# Nanobody recognition of HypA

The target is HypA from Bacteroidota, a maturation factor that helps deliver nickel to hydrogenases. Its binding site combines the edge of a β-strand with the face of a neighbouring helix.

HypA sequence: MHELSIVMSIIQIAEQQAATANAAIIEEIELDIGTLSGIEMNAFEFAWQQAVKYTQLQYAVKNINRITGKAMCLDCDTEFAIERYDDACPFCGAHLLNIIQGKELRVKSLLVS

Starting nanobody: ELQLVESGGGLVQAGGSLTVSCAASGRTFSIESMGWSRQAPGKERELVAGISRGGSTDYADSVKGRFTISRDNAKNTLYLQMNSLKPEDTAMYYCAAEAWVRLPSGRLSLLDYWGQGTQVTVSG

Computed backbone of the complex, before any changes:
Amino acid sequence: MHELSIVMSIIQIAEQQAATANAAIIEEIELDIGTLSGIEMNAFEFAWQQAVKYTQLQYAVKNINRITGKAMCLDCDTEFAIERYDDACPFCGAHLLNIIQGKELRVKSLLVS
Amino acid sequence: ELQLVESGGGLVQAGGSLTVSCAASGRTFSIESMGWSRQAPGKERELVAGISRGGSTDYADSVKGRFTISRDNAKNTLYLQMNSLKPEDTAMYYCAAEAWVRLPSGRLSLLDYWGQGTQVTVSG
Repeated sequence: MHELSIVMSIIQIAEQQAATANAAIIEEIELDIGTLSGIEMNAFEFAWQQAVKYTQLQYAVKNINRITGKAMCLDCDTEFAIERYDDACPFCGAHLLNIIQGKELRVKSLLVS
Repeated sequence: ELQLVESGGGLVQAGGSLTVSCAASGRTFSIESMGWSRQAPGKERELVAGISRGGSTDYADSVKGRFTISRDNAKNTLYLQMNSLKPEDTAMYYCAAEAWVRLPSGRLSLLDYWGQGTQVTVSG
């Protein structure tokens, strides 16, 4: 499952940083997940609940920052919110867009002990 | 704090080559990724090249095949080799890094750091 492999990568990053800090427990994890990241959130949440068992994240509070998509139309230079890659510019109807944000998938912070 | 200092910029003729470098220094840090961005007069800053801790690289289409990013982890130094330079490459070149830091609160945070930039001017 695509989301499971992403969750496993997140766990690996988090545990590596906890080890660098000589910490045994991760109490909180903060994630940036953009709305254009390709993550199906129900599948992500299901994968998370299973994968964190018996890890340093087992009891961590998970905080997710959903970063909404934003694009610029390359034909009319207008910025606008975007939910899907194939959405057209709402001002001129063009499909030539530059995605400014919403693709994020990263660990932003950890609270460790 | 992590500090990034660029050097090696200058004036070069079109078709020429130039290497810019970025030295990372400071208290305890773990650098996750580094990269180069540039800003030409009157334009938005654009990502030029990036490199991960594991050595994976990525390039803007406008520089692919001409520019090479590399990283010396032992020296905490980032390099950008620029070949076949064009007047369009004229810009202030900024070093950037994502690095893990431990905040006074005890939280580990992935923060963005930027250097002051080094000017590259391509004439002709």

Numbering is sequential along each chain rather than by an antibody scheme, and residues belong to the nanobody unless assigned to the target. All structures and effects on binding are computed judgments of a modelled interface, not measurements.

The starting design, the first lead, engages through CDR3. L108 and L110 form backbone hydrogen bonds with target L110 and K108, respectively. W100 rests against target Q17 and V107 through L110, and L108 against target Q17, A21, L110 and V112. R107 forms a salt bridge with target E28 and a hydrogen bond to target S109.

## Trial 1

W100->N with L108->M is predicted to impair binding. Asparagine only grazes target Q17, while methionine keeps the backbone bond but loses packing against target L110 and V112. Reduced nonpolar coverage is the likely cost.

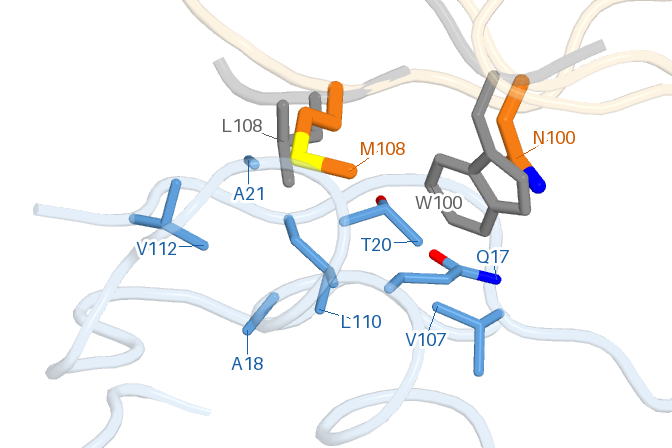
W100->N and L108->M near target Q17, A21 and L110, with old side chains gray, new ones orange and target residues blue. Only one of the repeated predictions is pictured each time, with dashes for its possible hydrogen bonds; the text counts only contacts that most of the models share.

## Trial 2

E32->D, D58->Y and S109->Y together are expected to reduce affinity. Tyrosine lies against target S109, and D112 gains a salt bridge with target R106. However, W100 and L108 lose some packing and L110 a hydrogen bond, suggesting a less well-seated loop.

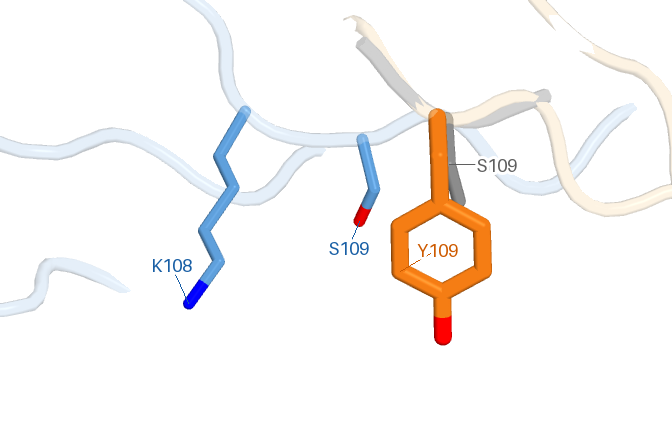
S109->Y beside target K108 and S109.

## Trial 3

With W100->Q, R102->P and L103->I, the modelled interface deteriorates sharply. No reliable binding geometry emerges. Of the replaced residues, only W100 has extensive contacts in the current lead, making its loss a plausible but unisolated cause.

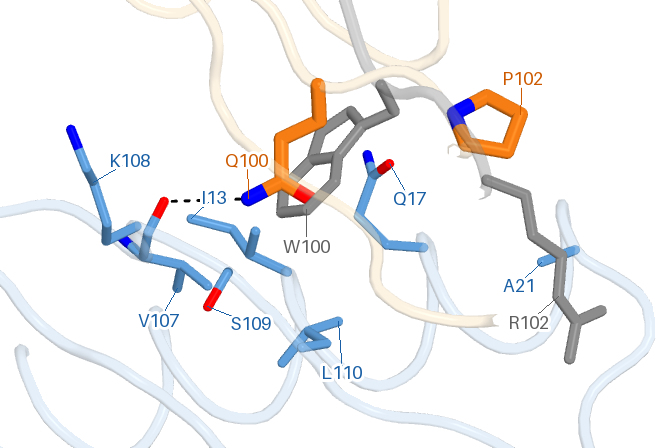
W100->Q and R102->P with target Q17, A21 and V107.

## Trial 4

Combining W100->N and R107->L is predicted to be very harmful. The nanobody cannot be placed with confidence, perhaps because both the broad aromatic ring and the charge complementing target E28 are gone.

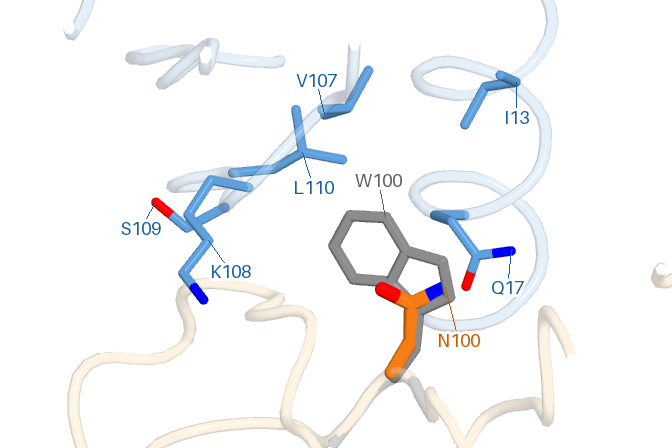
W100->N, superimposed on the earlier pose, near target Q17, V107 and L110.

## Trial 5

S30->M plus R107->N is expected to reduce affinity greatly. Position 30 brushes target Q17 either way, so suspicion falls on the short, neutral asparagine, which loses the bonds to target E28 and S109. W100 also loses its packing against target L110.

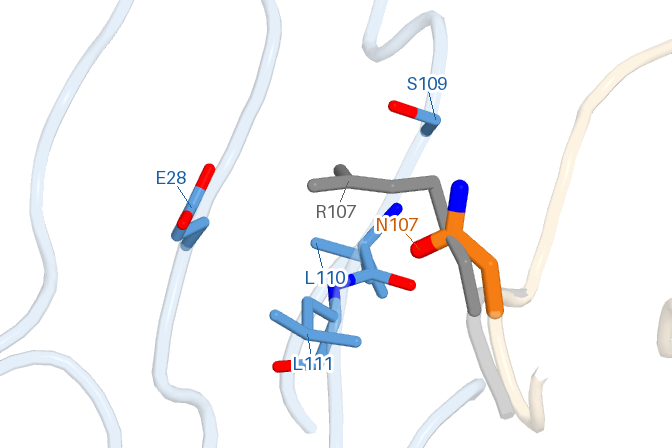
R107->N near target E28, S109 and L111.

## Trial 6

The variant carrying R107->H, L108->T and L110->I is expected to be a much weaker binder. Histidine offers target E28 a hydrogen bond in place of the salt bridge, and threonine gives up leucine's packing. The backbone pairing survives, so it appears insufficient by itself.

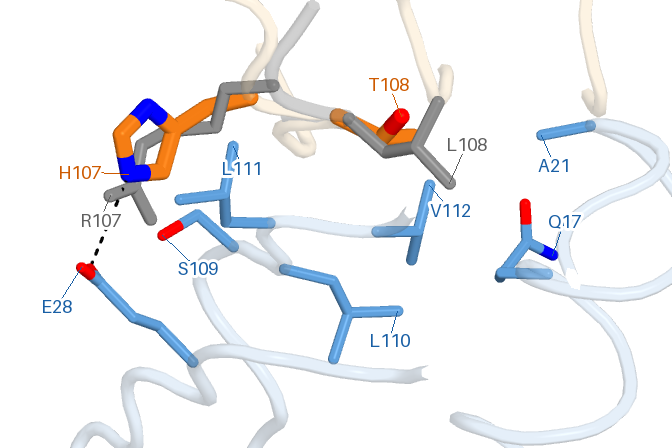
R107->H and L108->T among target A21, E28 and L110.

## Trial 7

R107->Q and L108->V are predicted to impair binding severely. Glutamine retains the hydrogen bond to target S109 but has no charge for target E28. Valine, though hydrophobic, seems too short to reach the surface that leucine covers.

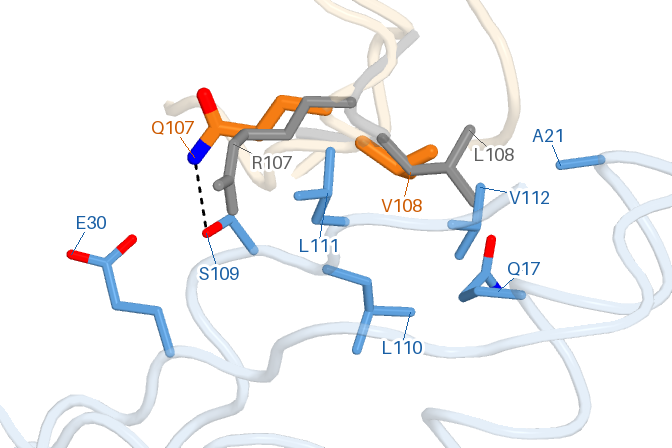
R107->Q and L108->V near target A21, S109 and L110.

## Trial 8

F29->D with E32->T is predicted to improve binding, and this variant becomes the current lead. Position 29 has no persistent target contact before or after, and position 32 loses a faint touch on target Q17. These contacts do not explain the gain.

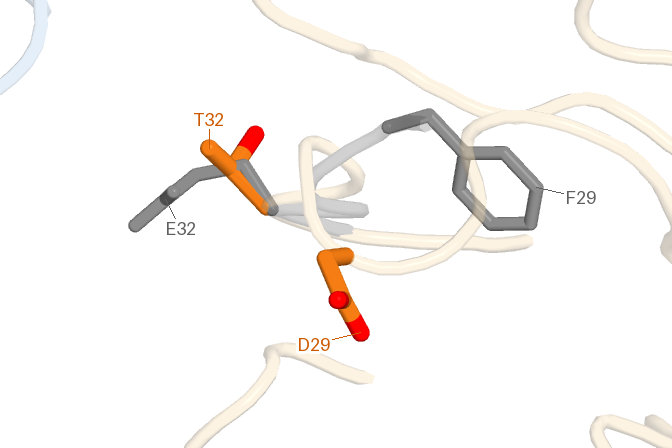
F29->D and E32->T, with the old binder superimposed on the new pose and no target residue near enough to draw.

## Trial 9

After L108->F and L110->H, the modelled interface deteriorates. Histidine adds a hydrogen bond to the backbone of target V107, among other new contacts, but phenylalanine loses packing against target L110, as does W100 against target K108 and S109. The new rings may fit the strand less well.

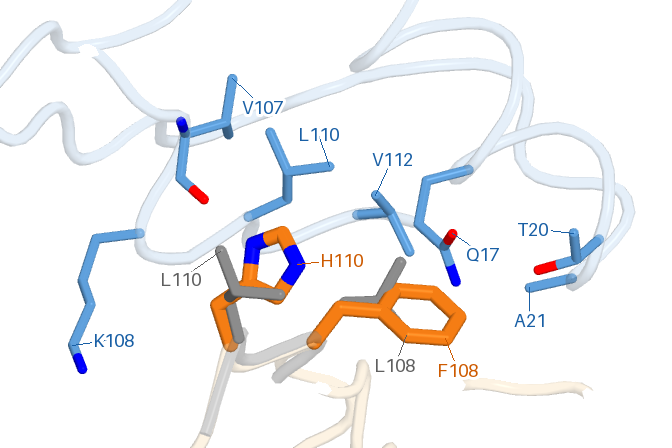
L108->F and L110->H beside target A21, V107 and K108.

## Trial 10

T32->E, R102->P and S105->G are expected to enhance affinity and are carried into the current lead. The restored glutamate lightly touches target I13 and Q17. Proline forfeits a hydrogen bond to the backbone of target A21, and some contacts with target K108 and S109 lapse, but G106 gains a backbone bond with target V112 and R107 packs against target L111. Proline's rigidity and glycine's flexibility may reshape the loop to extend the strand pairing.

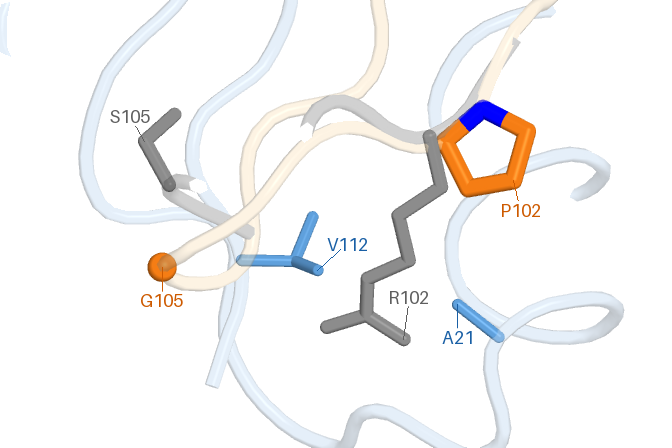
R102->P and S105->G near target A21 and V112.

## Trial 11

The pair D58->N and L110->E is predicted to be harmful. Asparagine loses the current lead's salt bridge with target K103. Glutamate gains one with target R106 but surrenders packing against target K108, apparently a poor exchange overall.

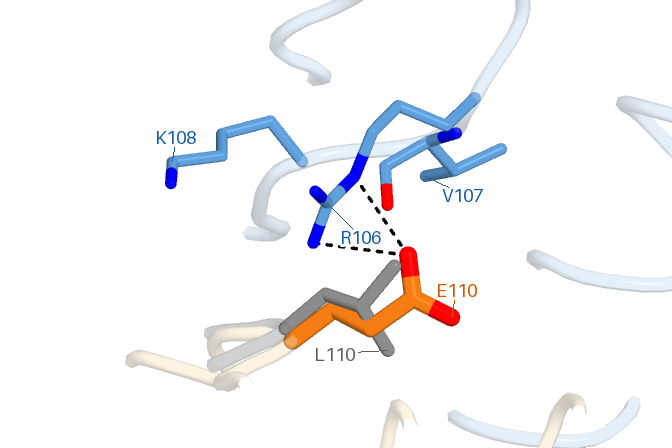
L110->E beside target R106 and K108.

## Trial 12

R53->Q together with W100->T is expected to give a weaker binder. Position 53 has no lasting contact in either form. Threonine hydrogen-bonds to target Q17 but no longer covers target V107 and L110, which probably favor a large nonpolar partner.

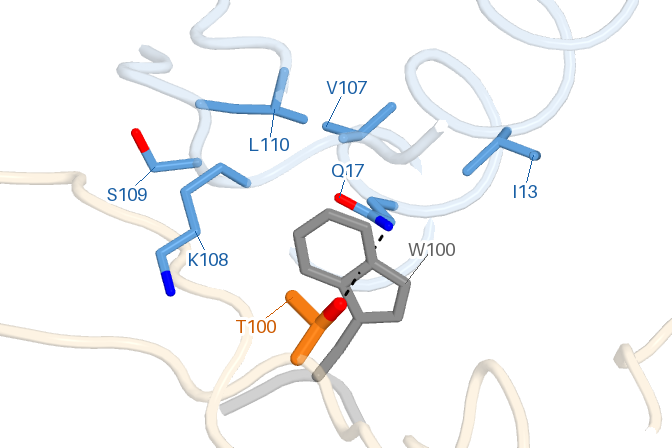
W100->T with target Q17, V107 and L110.

## Trial 13

G105->M, R107->I and L110->D are predicted to impair binding greatly. Position 105 still just brushes target L111, while isoleucine abandons the salt bridge with target E28. D110 and D112 both pair with target R106, seemingly without making up for it.

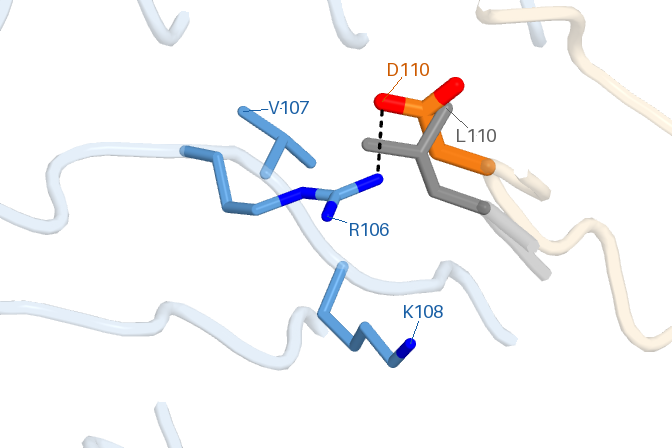
L110->D near target R106 and K108.

## Trial 14

With G106->H, R107->K and L108->T, the modelled interface deteriorates markedly. The backbone bonds persist, but threonine packs only against target L110. Lysine keeps the positive charge yet misses target E28, suggesting that arginine's reach and geometry matter.

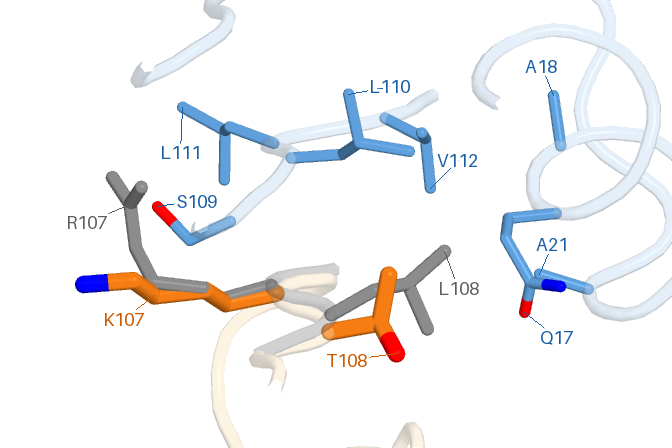
R107->K and L108->T among target A21, L110 and L111.

## Trial 15

Introducing W100->P, G106->Y and R107->Q is predicted to be highly harmful. Without a trustworthy pose, new contacts cannot be assigned. All three positions engage the target in the current lead, so several losses may combine.

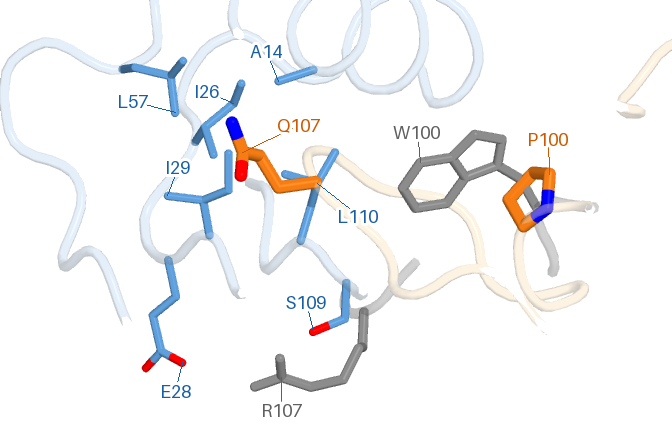
W100->P and R107->Q, superimposed on the earlier pose, with target E28, S109 and L110.

## Trial 16

G105->F plus L110->E is expected to reduce affinity. Phenylalanine, like glycine, only skims target L111, glutamate maintains contact with target K108, and D112 gains a salt bridge with target R106. The contacts offer no clear reason for the decline.

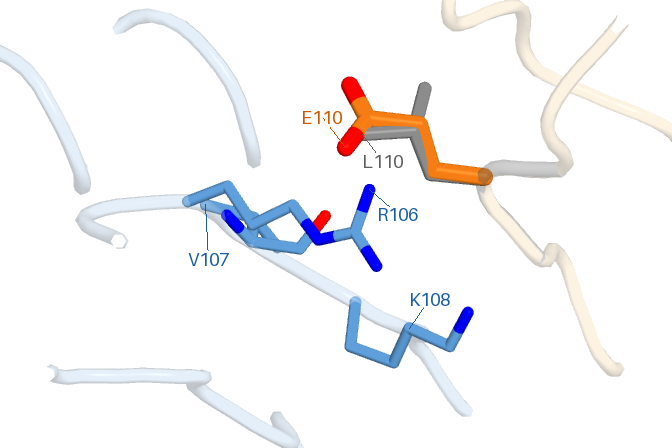
L110->E alongside target R106, V107 and K108.

## Trial 17

G106->P with L110->M is expected to yield a far weaker binder. Both positions keep their backbone pairing, but proline now presses against target V112 while L108 loses its packing against target A21 and V112. The ring may crowd or distort this end of the loop.

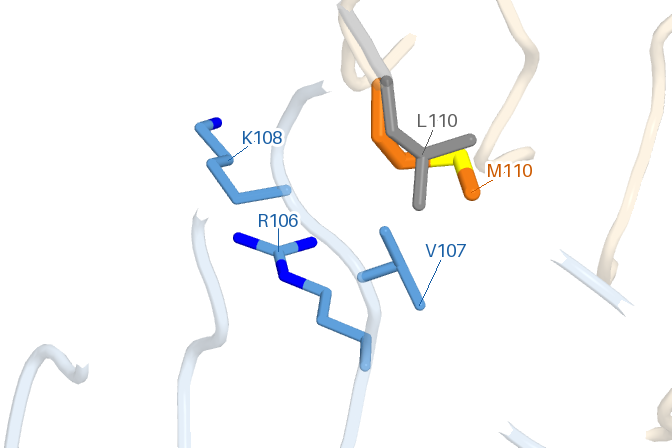
L110->M next to target R106, V107 and K108.

## Trial 18

E98->W and W100->Y are predicted to impair binding. Position 98 loses its salt bridge with target R106. Tyrosine reaches target I13 and hydrogen-bonds to the backbone of target V107, but leaves target L110. Either loss could account for the result.

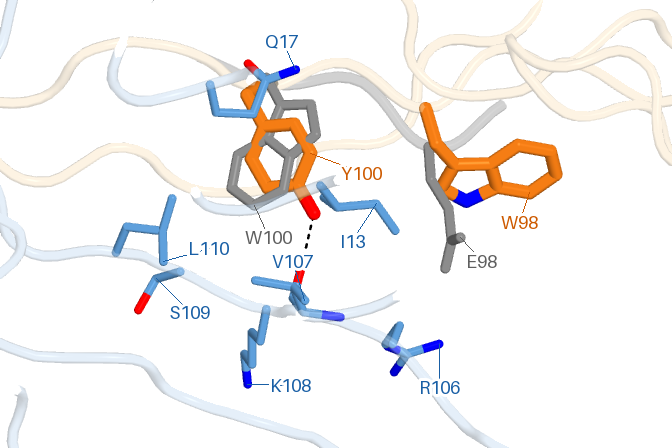
E98->W and W100->Y near target I13, R106 and V107.

## What the predictions favor

The best design comes from trial 10. It differs from the start by F29->D, R102->P and S105->G, is expected to bind more strongly, and has a confidently modelled interface.

Final nanobody: ELQLVESGGGLVQAGGSLTVSCAASGRTDSIESMGWSRQAPGKERELVAGISRGGSTDYADSVKGRFTISRDNAKNTLYLQMNSLKPEDTAMYYCAAEAWVPLPGGRLSLLDYWGQGTQVTVSG

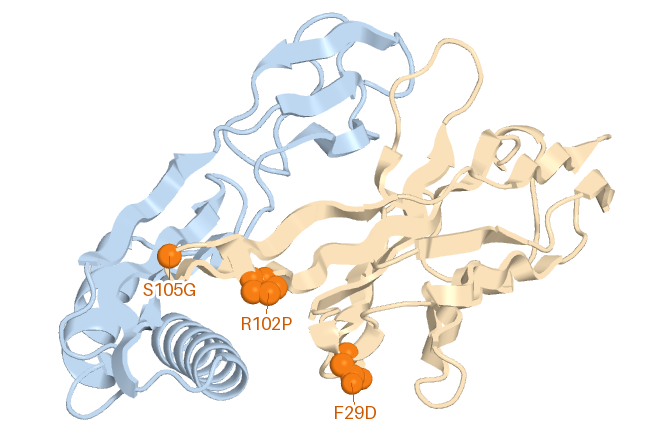
The final complex, with HypA pale blue, the nanobody pale orange and side chains that differ from the start as orange spheres.

Because every trial combines replacements, the preferences at single positions are inferences. The predictions favor a CDR3 that runs along the target strand, pairing the backbones of G106, L108 and L110 with target V112, L110 and K108. Proline at 102 and glycine at 105 accompany this extended pairing.

Three side chains appear to carry the interface: a broad tryptophan at 100 over target Q17, V107 and L110, a leucine at 108 spanning helix and strand, and an arginine at 107 reaching target E28. Around them, acidic D58 and E98 complement target K103 and R106, and framework K43 pairs with target D77.

The predictions argue most consistently against replacing R107, even with lysine, and also disfavor substitutes for G106 and L110, smaller or polar residues at 100, and shorter or differently shaped ones at 108. Extra salt bridges to target R106 bring no net gain in any variant tried, so the favored course is to preserve the core packing and the arginine while extending the backbone pairing.